The target is a DUF4325 domain-containing protein.

Target sequence (residues cited without a prefix): MVEFKFSQFGTNFGSSDMGAKIRQQLRPLLDNDEKVVLDFTGVNVVTNSFADECIAKLLLEMPLDDLKKHTTFRGLNPLAERSVLVALQRRYKVIRKQVKI

Starting antibody Fv (heavy chain H: and light chain L:, each numbered sequentially): VH: DVQLQESGPSLVKPSQTLSLTCSVTGDSVTSRSWSWIRKFPGNRLEYMGYVTKYGKLDYNPSLKSRISITRDTSKNQYYLDLNSVTTEDTATYYCANHAGTYWGQGTLVTVSA VL: DIVLTQSPATLSVTPGNSVSLSCRASQSVFQYLHWYQQKSHESPRLLIKYASRRVSGIPSRFRGRGRGTRFRLSINSVETEDFGMYFCQQVLNDPLTFGGGTKLEIK

All structures and binding effects here are computed predictions that experiments would have to confirm.

## Round 1

Problem: What happens with Q to Y at position L:31 (CDR-L1) and N to Q at position L:93 (CDR-L3)?

Solution: The pair is predicted to weaken binding greatly, so the starting design stays. L:Q31 hydrogen-bonds to the target's E3 backbone, and L:N93 to Q25. The variant cannot be placed reliably, so contacts offer no explanation.

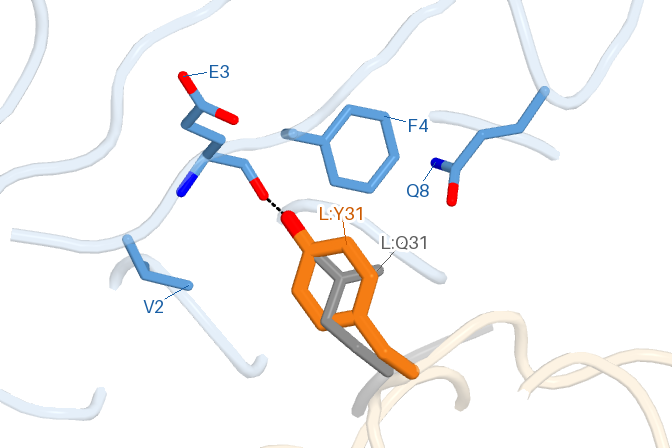
Q to Y at position L:31 near V2, E3, F4 and Q8, with the old side chain gray, the new orange and target residues blue. These views use one predicted model apiece and draw its polar contacts as dashes; the description keeps to bonds found in a majority of the models.

## Round 2

Problem: How about Y to K at position H:54 (CDR-H2) with H to G at position H:98 (CDR-H3)?

Solution: Predicted binding weakens sharply. The edits remove rings that rest against M62, P63 and D66 (H:Y54) and against D31 and N32 (H:H98). Lost packing is a plausible cause, though the variant's placement is uncertain.

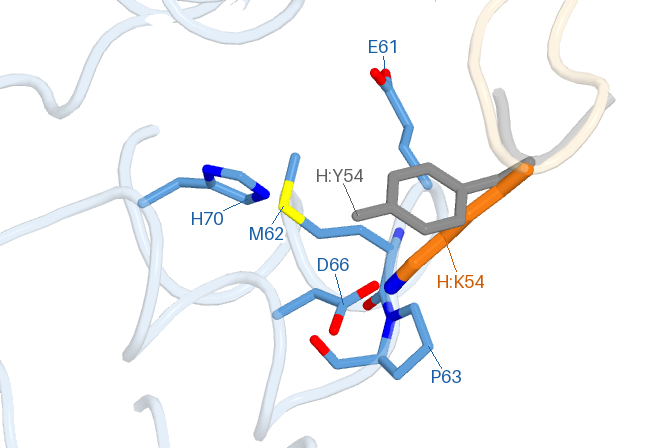
Y to K at position H:54, overlaid on the earlier pose, near M62, P63 and D66.

## Round 3

Problem: What follows from Y to F at position H:54 and A to P at position H:99 (CDR-H3)?

Solution: Binding is predicted to weaken. H:F54 keeps the packing but lacks the hydroxyl that bonds to D66. H:P99 still touches N32, although proline may constrain the loop. Either edit could be responsible.

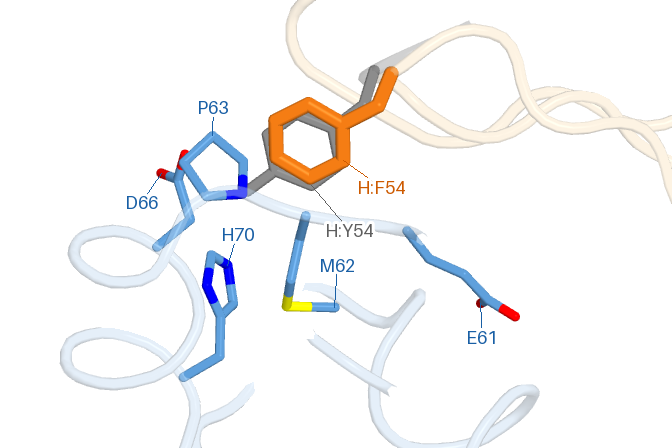
Y to F at position H:54 near M62, P63 and D66.

## Round 4

Problem: What do D to K at position H:58 (CDR-H2) and A to M at position H:99 do?

Solution: They are predicted to strengthen binding, and both carry forward. H:58 trades a salt bridge with R27 for one with E61, despite lying near the positive R27. H:M99 keeps the packing against N32 and adds a backbone hydrogen bond to it. Their contributions cannot be separated.

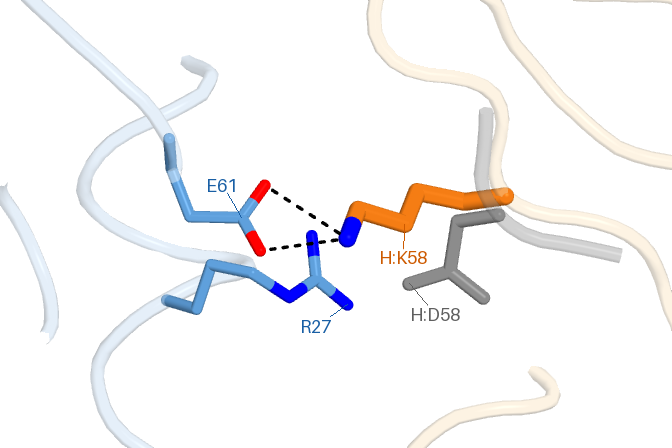
D to K at position H:58 near R27 and E61.

## Round 5

Problem: How do Y to D at position H:50 (CDR-H2) and F to Y at position L:30 (CDR-L1) fare?

Solution: Against the best design so far, predicted binding weakens. H:Y50 hydrogen-bonds to R27 and D31, whereas aspartate puts a probably repulsive negative charge beside D31. Either ring at L:30 lies against Q8 and F9.

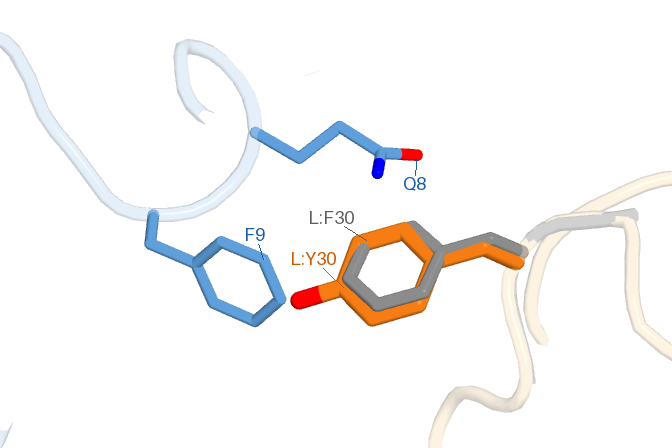
F to Y at position L:30 beside Q8 and F9.

## Round 6

Problem: What comes of K to R at position H:56 (CDR-H2) with Y to L at position L:32 (CDR-L1)?

Solution: This is predicted to weaken binding substantially. H:R56 gains a salt bridge with E61, but L:L32 keeps only L29, losing F4 and the bond to the E3 backbone. Those tyrosine contacts may outweigh the added charge pair.

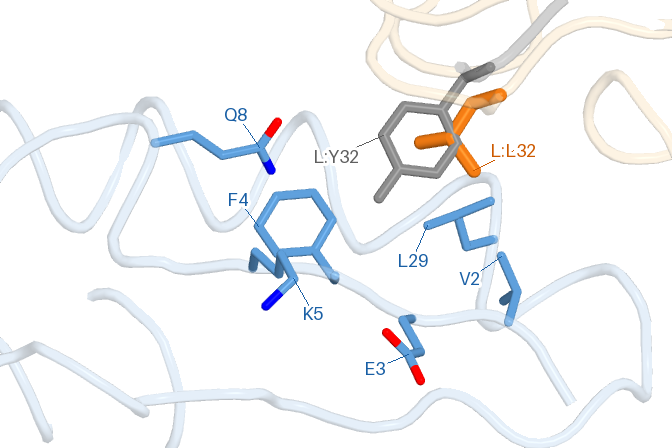
Y to L at position L:32 near E3, F4 and L29.

## Round 7

Problem: What about R to K at position H:32 (CDR-H1) and H to Y at position H:98?

Solution: Weaker binding is predicted. H:K32 retains the D33 salt bridge without arginine's packing. H:Y98 adds a bond to the P28 backbone, while neighbouring H:M99 loses its bond to N32. These mixed changes leave the cause unclear.

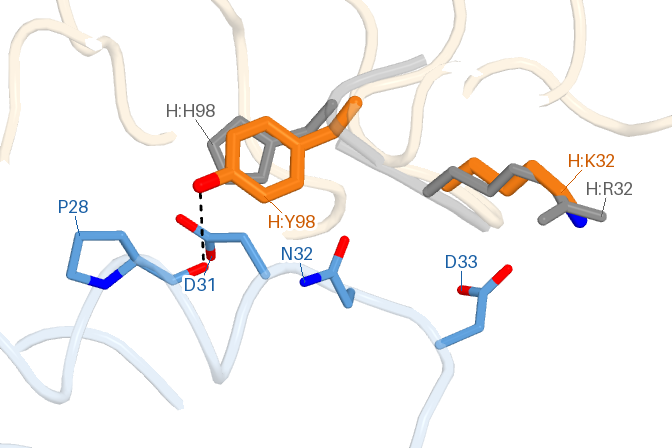
H to Y at position H:98 and R to K at position H:32 near P28, D31, N32 and D33.

## Round 8

Problem: What if Y to L at position L:32 accompanies Y to R at position L:50 (CDR-L2)?

Solution: Modelled binding weakens greatly. L:L32 touches P28 in place of E3, F4 and L29, and L:R50 exchanges V2 and N32 for a salt bridge with E34. Heavy-chain bonds to D31 also vanish, suggesting a wider disturbance.

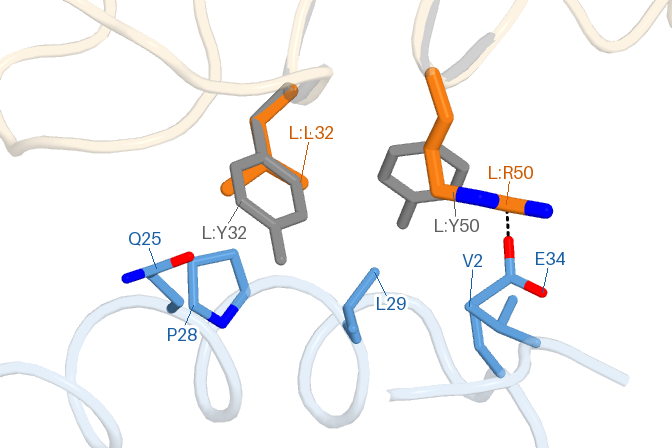
Y to L at position L:32 and Y to R at position L:50 near P28 and E34, with the old binder overlaid on the new pose.

## Round 9

Problem: And Y to M at position L:32 with Y to K at position L:50?

Solution: These are predicted to weaken binding severely. Flexible chains replace the rings covering V2, F4 and L29. That patch may prefer aromatics, but no dependable pose emerges to show it.

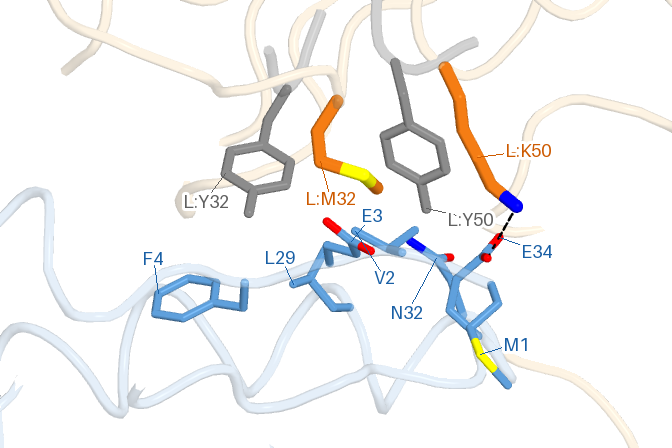
Y to M at position L:32 and Y to K at position L:50 near V2, F4, L29 and N32.

## Round 10

Problem: How does Y to K at position L:50 combine with N to Q at position L:93?

Solution: The prediction is much weaker binding. The original side chains hydrogen-bond to N32 and Q25, respectively. The new complex is too uncertain to reveal what their replacements do.

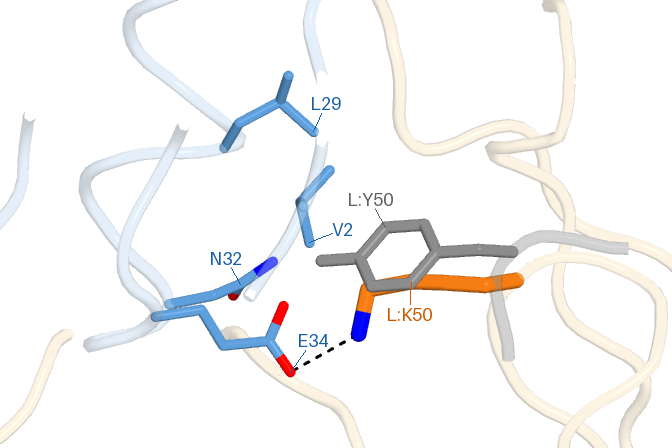
Y to K at position L:50 near V2, N32 and E34.

## Round 11

Problem: What results from R to F at position H:32 and Y to I at position H:50?

Solution: Binding is expected to weaken greatly. H:F32 touches D33 without a salt bridge, and H:I50 touches D31 without tyrosine's hydrogen bonds. These target aspartates probably need polar partners as well as cover.

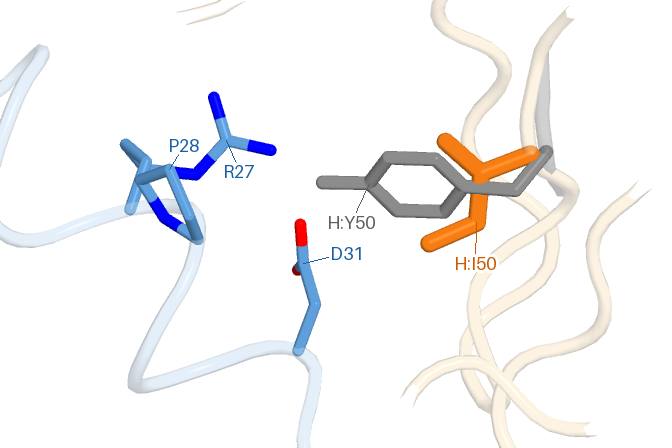
Y to I at position H:50 near R27, P28 and D31.

## Round 12

Problem: Where do Y to K at position H:50 and Y to R at position H:54 lead?

Solution: Together they are predicted to weaken binding sharply. They form salt bridges with D31 and D66, respectively, but H:54 loses M62 and H70, and L:D94 loses its bridge to R27. Charge pairing apparently cannot replace the rings' fit.

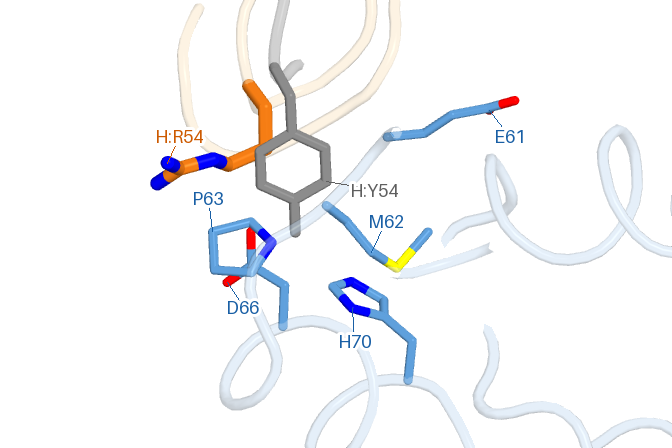
Y to R at position H:54 near M62, P63, D66 and H70.

## Round 13

Problem: What is the effect of H to Q at position H:98 and K to N at position L:49 (framework)?

Solution: Computed binding weakens. H:Q98 bonds to the P28 backbone but stops packing against D31 and N32. The shorter, neutral L:N49 loses the E34 salt bridge. Both losses may matter.

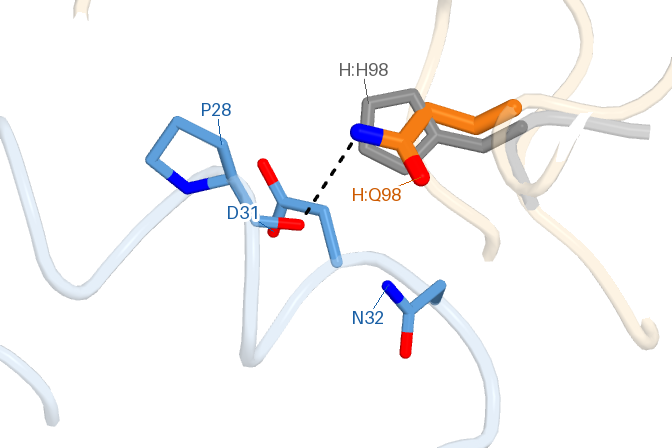
H to Q at position H:98 near P28, D31 and N32.

## Round 14

Problem: What happens with K to R at position H:53 (CDR-H2) and H to L at position H:98?

Solution: Predicted binding strengthens, and both edits join the best design so far. H:R53 keeps its contact with target H70 and adds bonds to the backbone of L30, D31 and N32, which suits arginine's several hydrogen-bond donors. H:L98 preserves the packing against D31 and N32. Neither edit is tested alone.

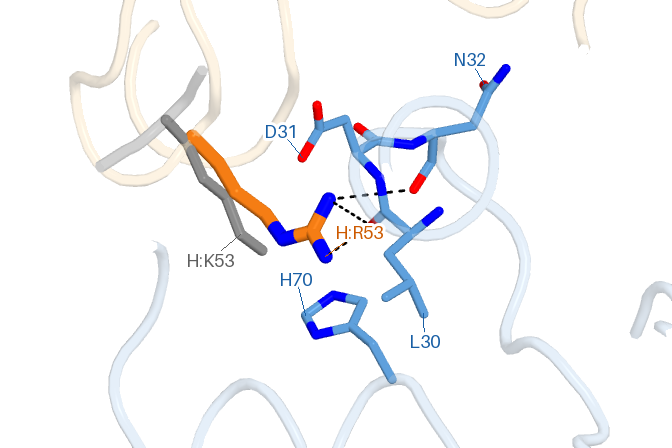
K to R at position H:53 near L30, D31, N32 and H70.

## Round 15

Problem: How about K to Y at position H:58 and M to Y at position H:99?

Solution: The pair is predicted to weaken binding greatly. H:Y58 loses the E61 salt bridge and finds no lasting partner. H:Y99 bonds to the backbone of P28 and L29 but gives up D33, E34 and the N32 hydrogen bond, seemingly a poor exchange.

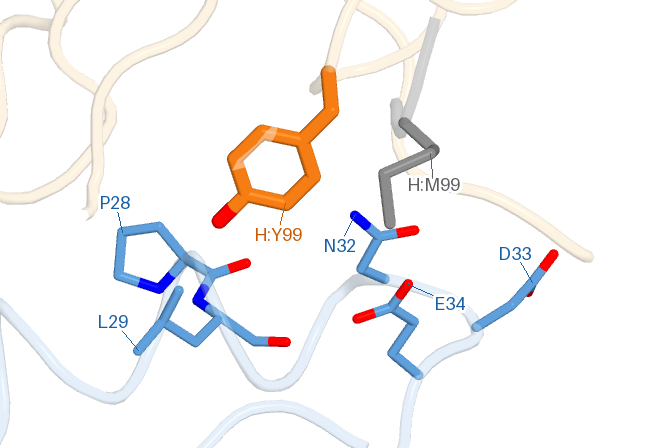
M to Y at position H:99 near P28, L29, N32, D33 and E34.

## Round 16

Problem: In CDR-L3, what do L to I at position L:92 and D to L at position L:94 do?

Solution: Binding is predicted to strengthen, so both are kept. L:I92 reaches L29 as well as Q25, perhaps because its branching fits better. By now L:D94 only grazes P28, and leucine makes no stable contact, leaving its role unclear.

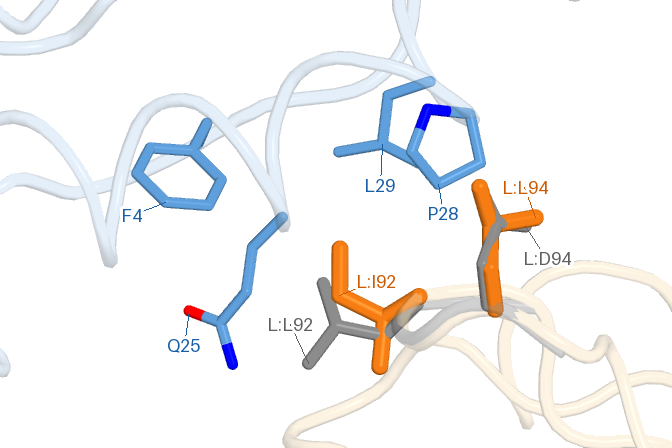
L to I at position L:92 and D to L at position L:94 near Q25, P28 and L29.

## Round 17

Problem: What follows from I to L at position L:92 with L to V at position L:96 (CDR-L3)?

Solution: These edits are predicted to weaken binding. L:92 loses L29, and the shorter L:V96 no longer holds P28. Reduced hydrophobic packing is a likely reason, even though L:L94 now meets P28.

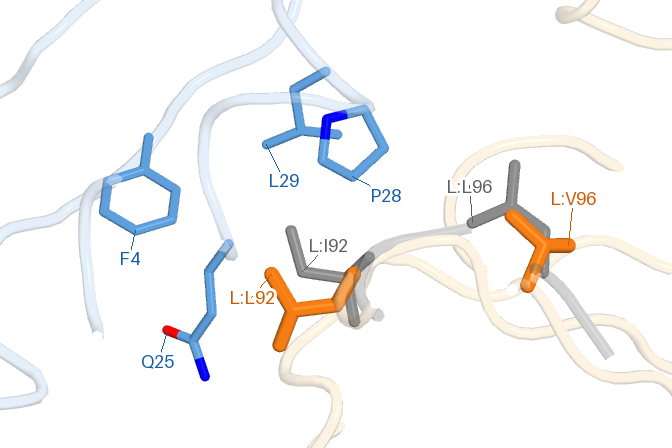
I to L at position L:92 and L to V at position L:96 near Q25, P28 and L29.

## Round 18

Problem: How do S to L at position H:33 (CDR-H1) and K to A at position H:58 fare?

Solution: Much weaker binding is predicted. H:L33 replaces serine's bond to the D31 backbone with packing, and H:Y50 loses D31, possibly through crowding. H:A58 cannot form the E61 salt bridge.

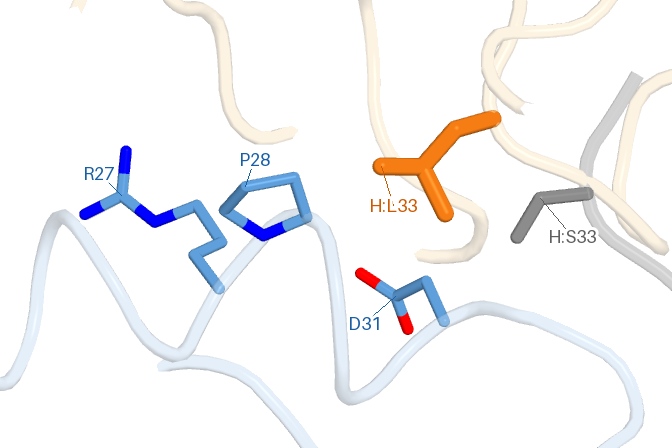
S to L at position H:33 near R27, P28 and D31.

## The resulting design

The best design overall comes from round 16 and is predicted to bind far more strongly than the start. It carries H:R53, H:K58, H:L98, H:M99, L:I92 and L:L94.

Final sequences: VH: DVQLQESGPSLVKPSQTLSLTCSVTGDSVTSRSWSWIRKFPGNRLEYMGYVTRYGKLKYNPSLKSRISITRDTSKNQYYLDLNSVTTEDTATYYCANLMGTYWGQGTLVTVSA VL: DIVLTQSPATLSVTPGNSVSLSCRASQSVFQYLHWYQQKSHESPRLLIKYASRRVSGIPSRFRGRGRGTRFRLSINSVETEDFGMYFCQQVINLPLTFGGGTKLEIK

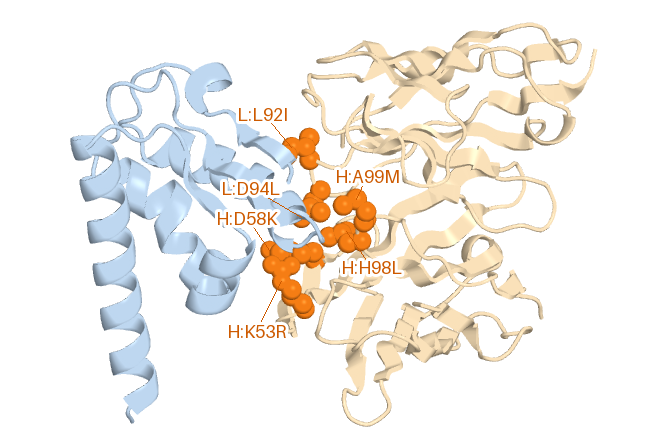
The final complex, with the target pale blue, the binder pale orange and side chains that differ from the start as orange spheres.

## What this target wants

Because edits come in pairs, preferences at single positions are inferences. Around the target's D31 to E34 stretch, the predictions favor hydrogen-bond donors and selected positive charges: a small serine at H:33, tyrosine at H:50, arginine at H:32 and H:53, and lysine at L:49. Leucine at H:98 and methionine at H:99 supply the packing. Near E61 to D66, they favor tyrosine at H:54 and lysine at H:58.

On the hydrophobic surface of V2, F4, P28 and L29, the predictions favor tyrosines at L:32 and L:50, isoleucine at L:92 and leucine at L:96. They argue against placing an acid beside D31, exchanging its hydrogen bonds for packing alone, or giving up interface tyrosines, even for a new salt bridge.